# Sequence changes in a minibinder against thymidylate kinase

The target is thymidylate kinase from Elateriformia, possibly a single domain of it.

Target sequence: MSRGAFIILEGIDRTGKSTQSAKLIESLRKLNINAERMAFPNRTSNTGQLISKYLSNKDYHINDQTIHLLFSANRWENLDFIRSKLFAGTSIIVDRYSYSGVAYSVAKGLDFMWCLQPEVGLPQPDLVFLLDINPEDSRLRSGFGSERYENLQMQKNVSTILRQFAEIENYWKIVDASKSIEDVHEILLKHSNEIINDIQIDKRPLTSITSTAIKRTYPITLV

Starting binder sequence: MLSKEFIKRAAKMLKDYFSKKYGVKDNSAKSFKKWLKKMDPATKEAFKLLVGLKDELDDDDDDN

Computed backbone of the complex, before any changes:
């Protein structure tokens, strides 16, 4: 029996990740493909509740290195769930993952390799979609400034870093998120179905995030 | 549930970072606990969740 695919949606705020992940799950299930949706941070756990408080209140100060590791812990808490579902043949669609954790912390000025270390050993995705939009347009769609990171300069920095990941890594696909909800959905479904089928055919193992490959391929530049 | 391996890694990363930033050469639990008492309440709470240092973060030194 083949494992499920581990598929991630990444992007700055207000690119439609929540809407698109929900639509993707619905369509996969209509194709009789077992699929589950996750989102990070998982705001219902003890770590997630503190993360949620941090994100919603700009005056709730937590040391940058400590909060970075709290986000990472929030992902690690779900490792057994992720592995159990994937090895049972269920695909997982995740709204944000390690790349958000690294990108936001690097955008704050933290060292890239330091930020990457706690992610090493987590499952590497089979496919990452970058839902790409001009940060100026993202600001117009949202309640600008309502959460900690919802400011234009931060969103620009994060967008730049995520694009660099997508340009370097061959398992990333950049998707123009300015298109209609249905057009974006059709792209996500096509590629998701392809990777799910490919895994069933070639039976590739689930791999892990490593420091060596990423270190050699990540020339992080902020503008 | 966080694994012991992750907790050890996270604790080491934080200790190494703060030791360098604040010039603390003694990486003992006592020196680290003294430093932690200087942190704001929210950072202490985050650290407790992350590494399970509840006994080392209790306010037994804050008698009124």
């Amino acid at each position: 029996m083949s494992r499920g695919a581990f598929i991630i949606l990444e992007g700055i705020d207000r690119t439609g990740k929540s809407t698109q992940s929900a639509k993707l799950i619905e369509s996969l299930r209509k194709l009789n493909i077992n699929a589950e949706r996750m989102a990070f941070p998982n705001r219902t756990s003890n770590t997630g509740q503190l993360i949620s408080k941090y994100l919603s209140n700009k005056d709730y100060h937590i040391n940058d290195q400590t909060i970075h590791l709290l986000f990472s812990a929030n992902r690690w808490e779900n490792l057994d769930f992720i592995r159990s579902k994937l090895f049972a043949g269920t695909s997982i669609i995740v709204d944000r993952y390690s790349y958000s954790g690294v990108a936001y912390s690097v955008a704050k000025g933290l060292d890239f390799m330091w930020c990457l270390q706690p992610e090493v050993g987590l499952p590497q995705p089979d496919l990452v979609f970058l839902l790409d939009i001009n940060p100026e347009d993202s600001r117009l769609r949202s309640g600008f400034g309502s959460e900690r990171y919802e400011n234009l300069q931060m969103q620009k920095n994060v967008s730049t870093i995520l694009r660099q990941f997508a340009e370097i890594e061959n398992y990333w696909k950049i998707v123009d998120a300015s298109k209609s909800i249905e057009d974006v959905h059709e792209i996500l479904l096509k590629h998701s179905n392809e990777i799910i089928n490919d895994i069933q055919i070639d039976k590739r193992p689930l791999t892990s995030i490593t420091s060596t490959a990423i270190k050699r391929t990540y020339p992080i530049t902020l503008v | 549930m966080l694994s012991k391996e992750f907790i050890k890694r996270a604790a080491k990363m934080l200790k190494d970072y703060f030791s360098k930033k604040y010039g603390v050469k003694d990486n003992s639990a006592k020196s680290f606990k003294k430093w932690l008492k200087k942190m704001d309440p929210a950072t202490k709470e985050a650290f407790k969740l992350l590494v399970g240092l509840k006994d080392e973060l209790d306010d037994d030194d804050d008698d009124n």

All structures and effects described here come from computation, and none has been measured in an experiment.

1. Changing binder Ala10 to Glu and Phe18 to His, both in helix 1, gives a predicted loss against the starting design, which remains the parent. Ala10 only grazes target Leu69, whereas Glu10 lies against it. Phe18 rests on target Asn63, but His18 makes no lasting contact. Binder Arg9 gains a hydrogen bond to the backbone of target Pro118, and binder Phe6 leaves target Ser72. Either a charge beside a hydrophobic leucine or the lost ring contact could be responsible, and this mutant does not separate them.

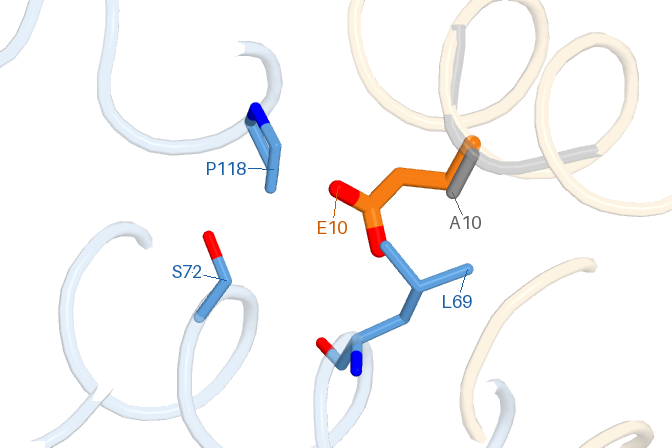
Binder Ala10 to Glu, with the old side chain in gray, the new one in orange, and target Leu69, Ser72 and Pro118 in blue. Throughout, dashed lines are the polar contacts of just the one model drawn; a bond that most other predictions lack is treated as absent in the text.

2. With Ala42 changed to Gly in helix 3, the binder is predicted to bind more tightly. Ala42 sits against target Tyr60, while Gly42 only brushes target Leu50 and the loop residues Tyr60, His61 and Ile62. Binder Asp40 now meets target His61, although binder Ala46 loses target Ile62. Removing the methyl group may let this end of the helix settle better against the target loop, outweighing the usual cost of glycine in a helix. This mutant becomes the parent.

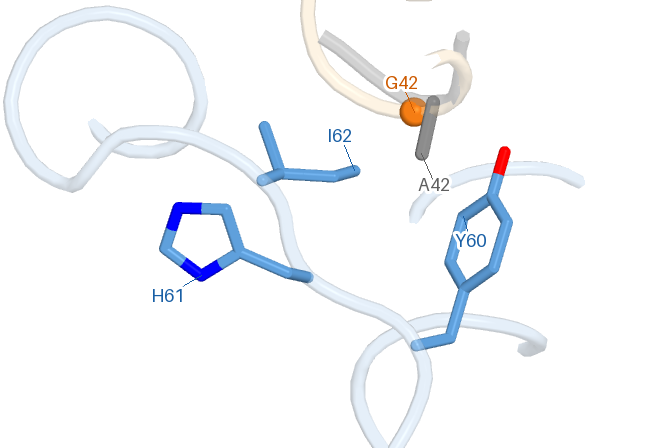
Binder Ala42 to Gly, beside target Tyr60, His61 and Ile62.

3. The Phe18 to Thr mutant is less likely to bind, by the model, and is not kept. Thr18 does not maintain the contact that the ring makes with target Asn63, and binder Leu2 also comes away from target Trp76. Threonine is probably too short to span the gap. Because this change is made alone, it shows that Phe18 matters, and suggests that His18 contributes to the loss in mutant 1.

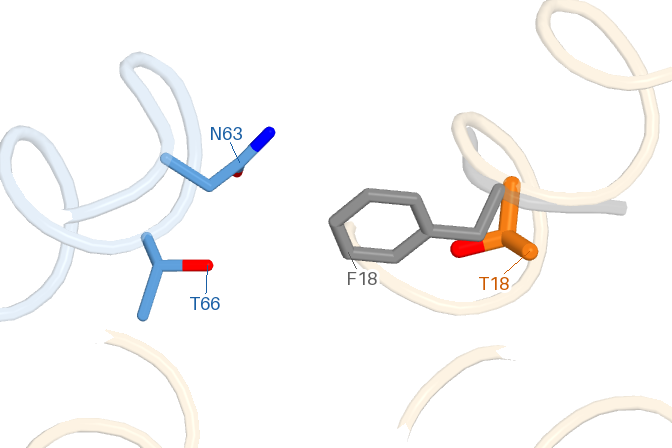
Binder Phe18 to Thr, with target Asn63 and Thr66.

4. When binder Met1 is changed to Ser and Gly42 back to Ala, predicted binding is weaker, so the parent stands. In the N-terminal loop, Met1 lightly touches target Trp76 and Glu77, and Ser1 touches only Glu77. Ala42 presses on target Tyr60 and Ile62, but binder Asp40 loses target His61, and binder Glu45 loses its hydrogen bond to target Tyr60. This agrees with mutant 2: the methyl group appears to make its own contacts at the expense of its neighbors'.

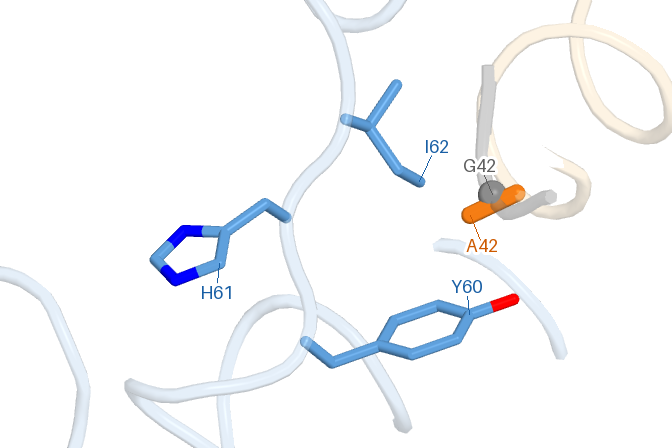
Binder Gly42 to Ala, next to target Tyr60, His61 and Ile62.

5. Met1 to Ser alone leaves predicted binding about the same, and the parent is retained. The faint contact with target Trp76 again disappears, while that with target Glu77 remains. The binder's first side chain seems to contribute little, which points to Ala42 as the cause of the loss in mutant 4.

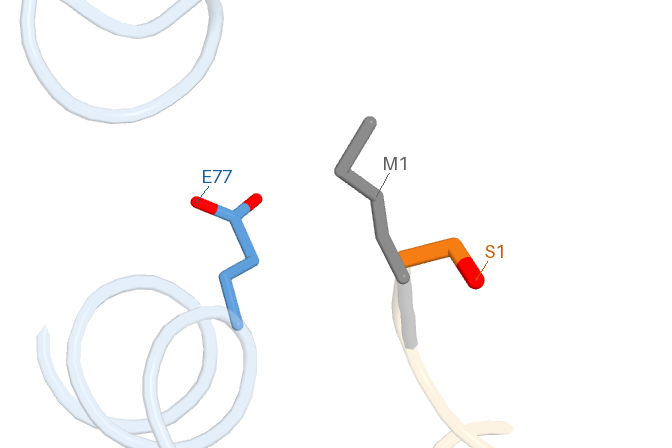
Binder Met1 to Ser, near target Glu77.

6. Combining Met1 to Ser with Phe32 to Ile, in binder helix 2, produces a predicted gain. Ser1, like Met1, skims target Trp76 and Glu77, and neither residue at position 32 holds a contact with the target. Elsewhere, binder Phe6 gains target Pro118 and binder Ala46 regains target Ile62, while binder Leu14 loses target Gln65 and binder Leu49 loses target Leu50. Since Ser1 alone is neutral, Ile32 is the likely source, perhaps through altered packing within the binder, though no direct contact explains it. Both changes join Gly42 in the new parent.

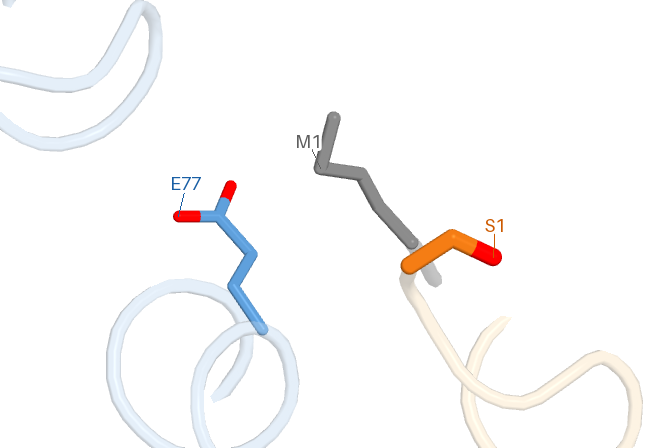
Binder Met1 to Ser, shown with target Glu77.

7. Changing Val51 to Thr in helix 3 is expected neither to help nor to hurt. Neither side chain engages the target, although binder Ala46 loses its contact with target Ile62. Threonine has nearly the shape of valine, and its hydroxyl appears to be tolerated here. The parent keeps Val51.

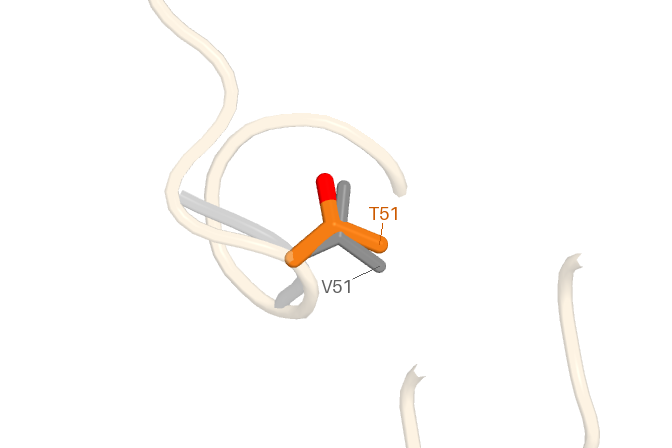
Binder Val51 to Thr, with no target residue close enough to draw.

8. A mutant carrying Asn27 to Leu, in a binder loop, and Leu53 to Lys, in helix 4, is predicted to bind about as well as the parent. Both positions lack steady contact with the target before and after, which may be why such marked shifts in polarity have little net effect. Neither change is carried forward.

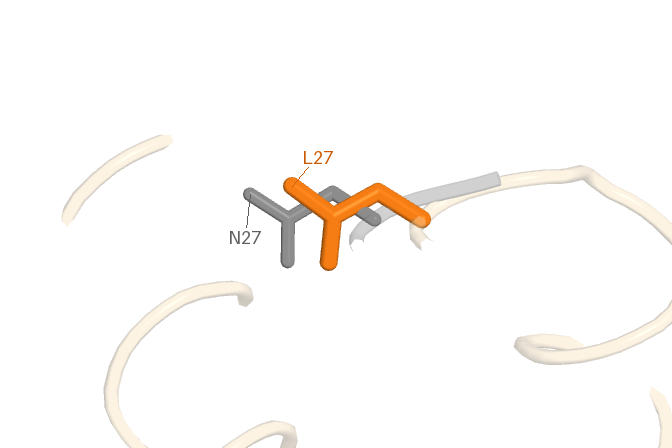
Binder Asn27 to Leu, with no target residue within drawing range.

9. Binder Leu50 to Tyr, in helix 3, causes a large predicted loss and is discarded. Tyrosine lies against target Leu69 and Leu70 just as leucine does, and binder Leu49 even regains target Leu50, so the contacts alone do not account for the result. A plausible reading is that this hydrophobic patch suits a compact aliphatic group and cannot easily accommodate a long, rigid ring with a polar hydroxyl.

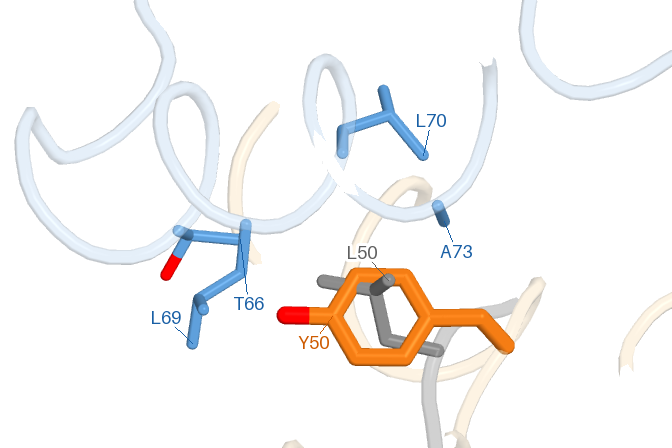
Binder Leu50 to Tyr, among target Thr66, Leu69, Leu70 and Ala73.

10. Predicted binding is essentially unchanged by Trp35 to Met in helix 2, and the parent stays. Neither residue makes a stable contact with the target. Binder Leu2 shifts from target Ala73 and Glu77 to target Leu79, which suggests that the N-terminal loop can rest in more than one position at little cost.

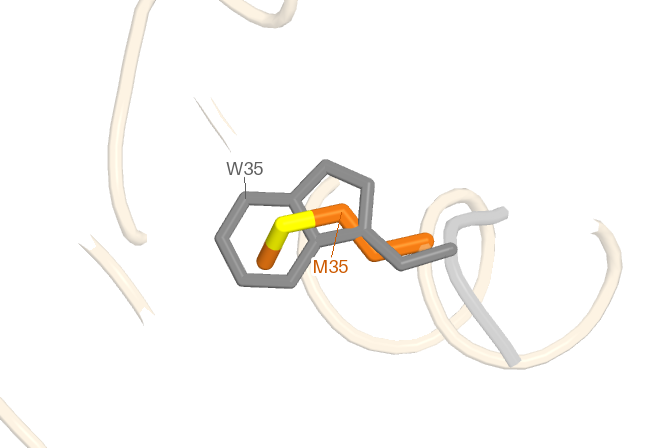
Binder Trp35 to Met, with no target residue near enough to show.

11. With binder Leu50 changed to Val, the mutant is about as likely to bind as the parent, by the model. Valine still reaches target Leu69 and Leu70. Binder Leu49 picks up target Leu50 and Leu70, and binder Leu14 picks up target Gln65, while binder Phe6 loses target Pro118. Neighboring residues may compensate for the smaller side chain. Taken with mutant 9, this suggests that the site tolerates a smaller aliphatic group far better than a bulkier, partly polar one. The parent retains leucine.

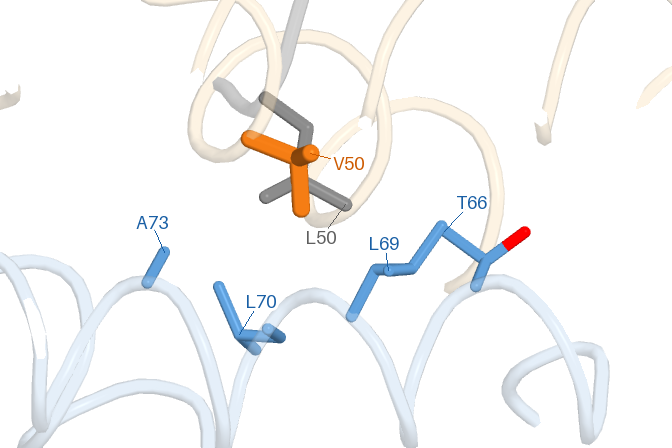
Binder Leu50 to Val, among target Thr66, Leu69, Leu70 and Ala73.

12. Asp55 to Glu in helix 4, together with Asn64 to Asp at the binder's C terminus, gives no clear predicted gain or loss. The first change lengthens an acidic side chain and the second adds a negative charge, but neither position holds on to the target in either form. The parent is unchanged.

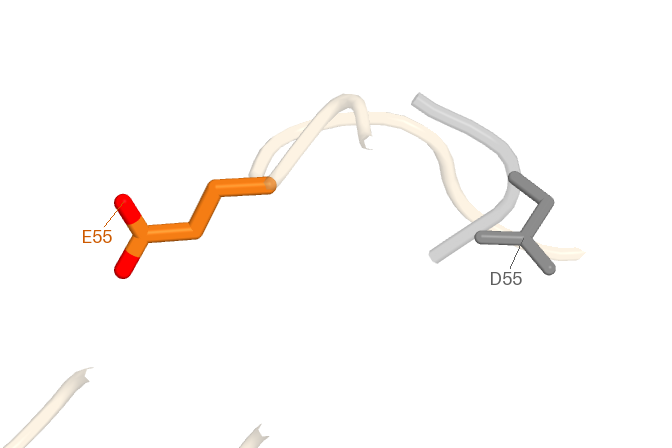
Binder Asp55 to Glu, with the old binder laid onto the new pose and no target residue close enough to draw.

13. Changing Lys54 to Glu in helix 4 makes little difference to predicted binding and is not adopted. Neither residue has a persistent partner on the target. The tolerance of a charge reversal, along with mutants 8 and 12, suggests that this part of the binder plays little role in recognition.

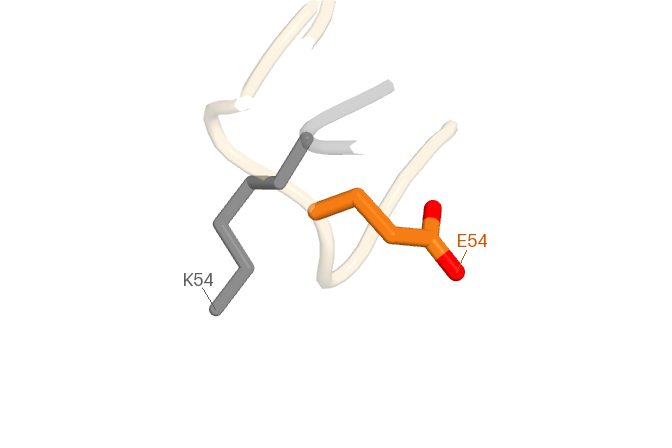
Binder Lys54 to Glu, with no target residue near enough to appear.

14. The mutant with Tyr17 to Gly and Phe18 to Pro, in helix 1, is predicted to bind much more weakly and is dropped. In the parent, Tyr17 hydrogen-bonds to target Asn63 and Gln65 and lies against Gln65, and Gly17 keeps none of this. Pro18 contacts target Gln65 in place of Asn63. Binder Leu14 loses target Thr66, while binder Leu49 gains target Leu50. Besides removing the aromatic rings, glycine and proline both tend to destabilize a helix, so lost contacts and a disturbed backbone may each contribute. The share of each change is unresolved.

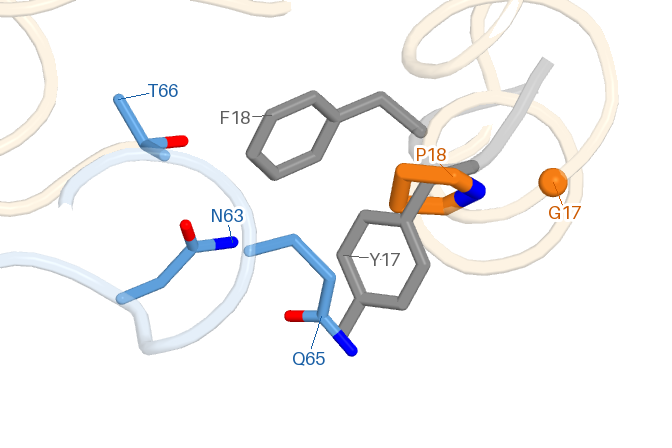
Binder Tyr17 to Gly and Phe18 to Pro, with target Asn63, Gln65 and Thr66.

15. Gly42 to Thr in helix 3 is expected to hurt binding, and the parent keeps glycine. Where Gly42 only grazes target Tyr60, His61 and Ile62, Thr42 rests on Tyr60 and hydrogen-bonds to the backbone of His61. Binder Leu14 gains target Gln65, but binder Asp40 loses target His61 and binder Phe6 loses target Pro118. As with alanine, a side chain here appears to displace Asp40 from the target loop, and the new hydrogen bond does not seem to repay that cost.

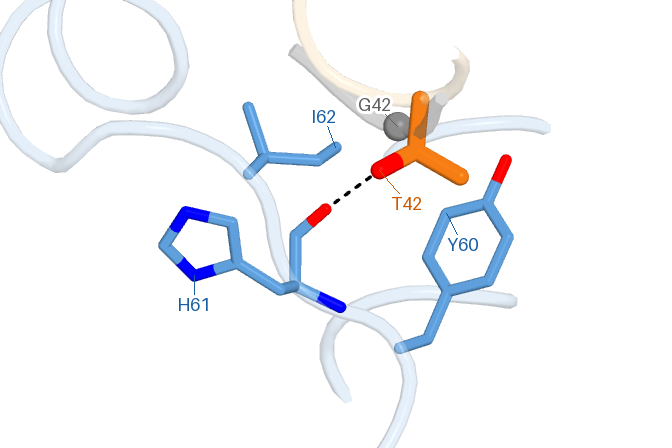
Binder Gly42 to Thr, beside target Tyr60, His61 and Ile62.

The best design overall is mutant 6, which differs from the start by Met1 to Ser, Phe32 to Ile and Ala42 to Gly. It is predicted to bind more tightly than the starting design, and its interface is modelled with confidence.

Final binder sequence: SLSKEFIKRAAKMLKDYFSKKYGVKDNSAKSIKKWLKKMDPGTKEAFKLLVGLKDELDDDDDDN

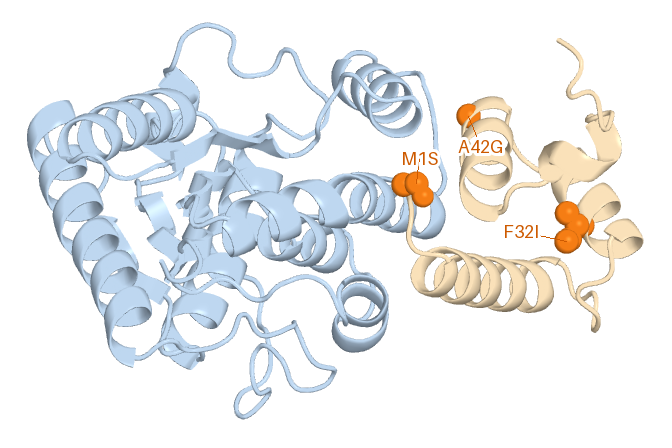
The whole final complex, with the target in pale blue, the binder in pale orange, and the side chains that differ from the start as orange spheres.

Against this target, the predictions favor a binder that covers a largely hydrophobic helical surface with nonpolar side chains. Binder Leu2 and Phe6 cover target Ala73 and Trp76, and binder Met13 reaches target Leu69, Trp114, Gln117 and Pro118. Binder Leu14 and Leu50 also meet target Leu69. Hydrogen bonds complete the interface, from binder Tyr17 to target Asn63 and Gln65, binder Asp40 to target His61, binder Glu45 to target Tyr60, and binder Arg9 and Thr43 to the target backbone at Val120 and Asn63, respectively. Most of these binder positions are not varied, so their roles rest on the modelled structure alone.

Among the binder positions tested, the predictions favor the aromatic pair Tyr17 and Phe18, glycine at 42 against the target loop, and a compact aliphatic residue, leucine or valine, at 50. Isoleucine at 32 appears to help indirectly. They disfavor tyrosine at 50, alanine or threonine at 42, threonine at 18, and replacing the aromatic pair with helix-breaking residues. The changes tried in helix 4 and the C-terminal tail, which make no steady contact with the target, offer no clear predicted benefit.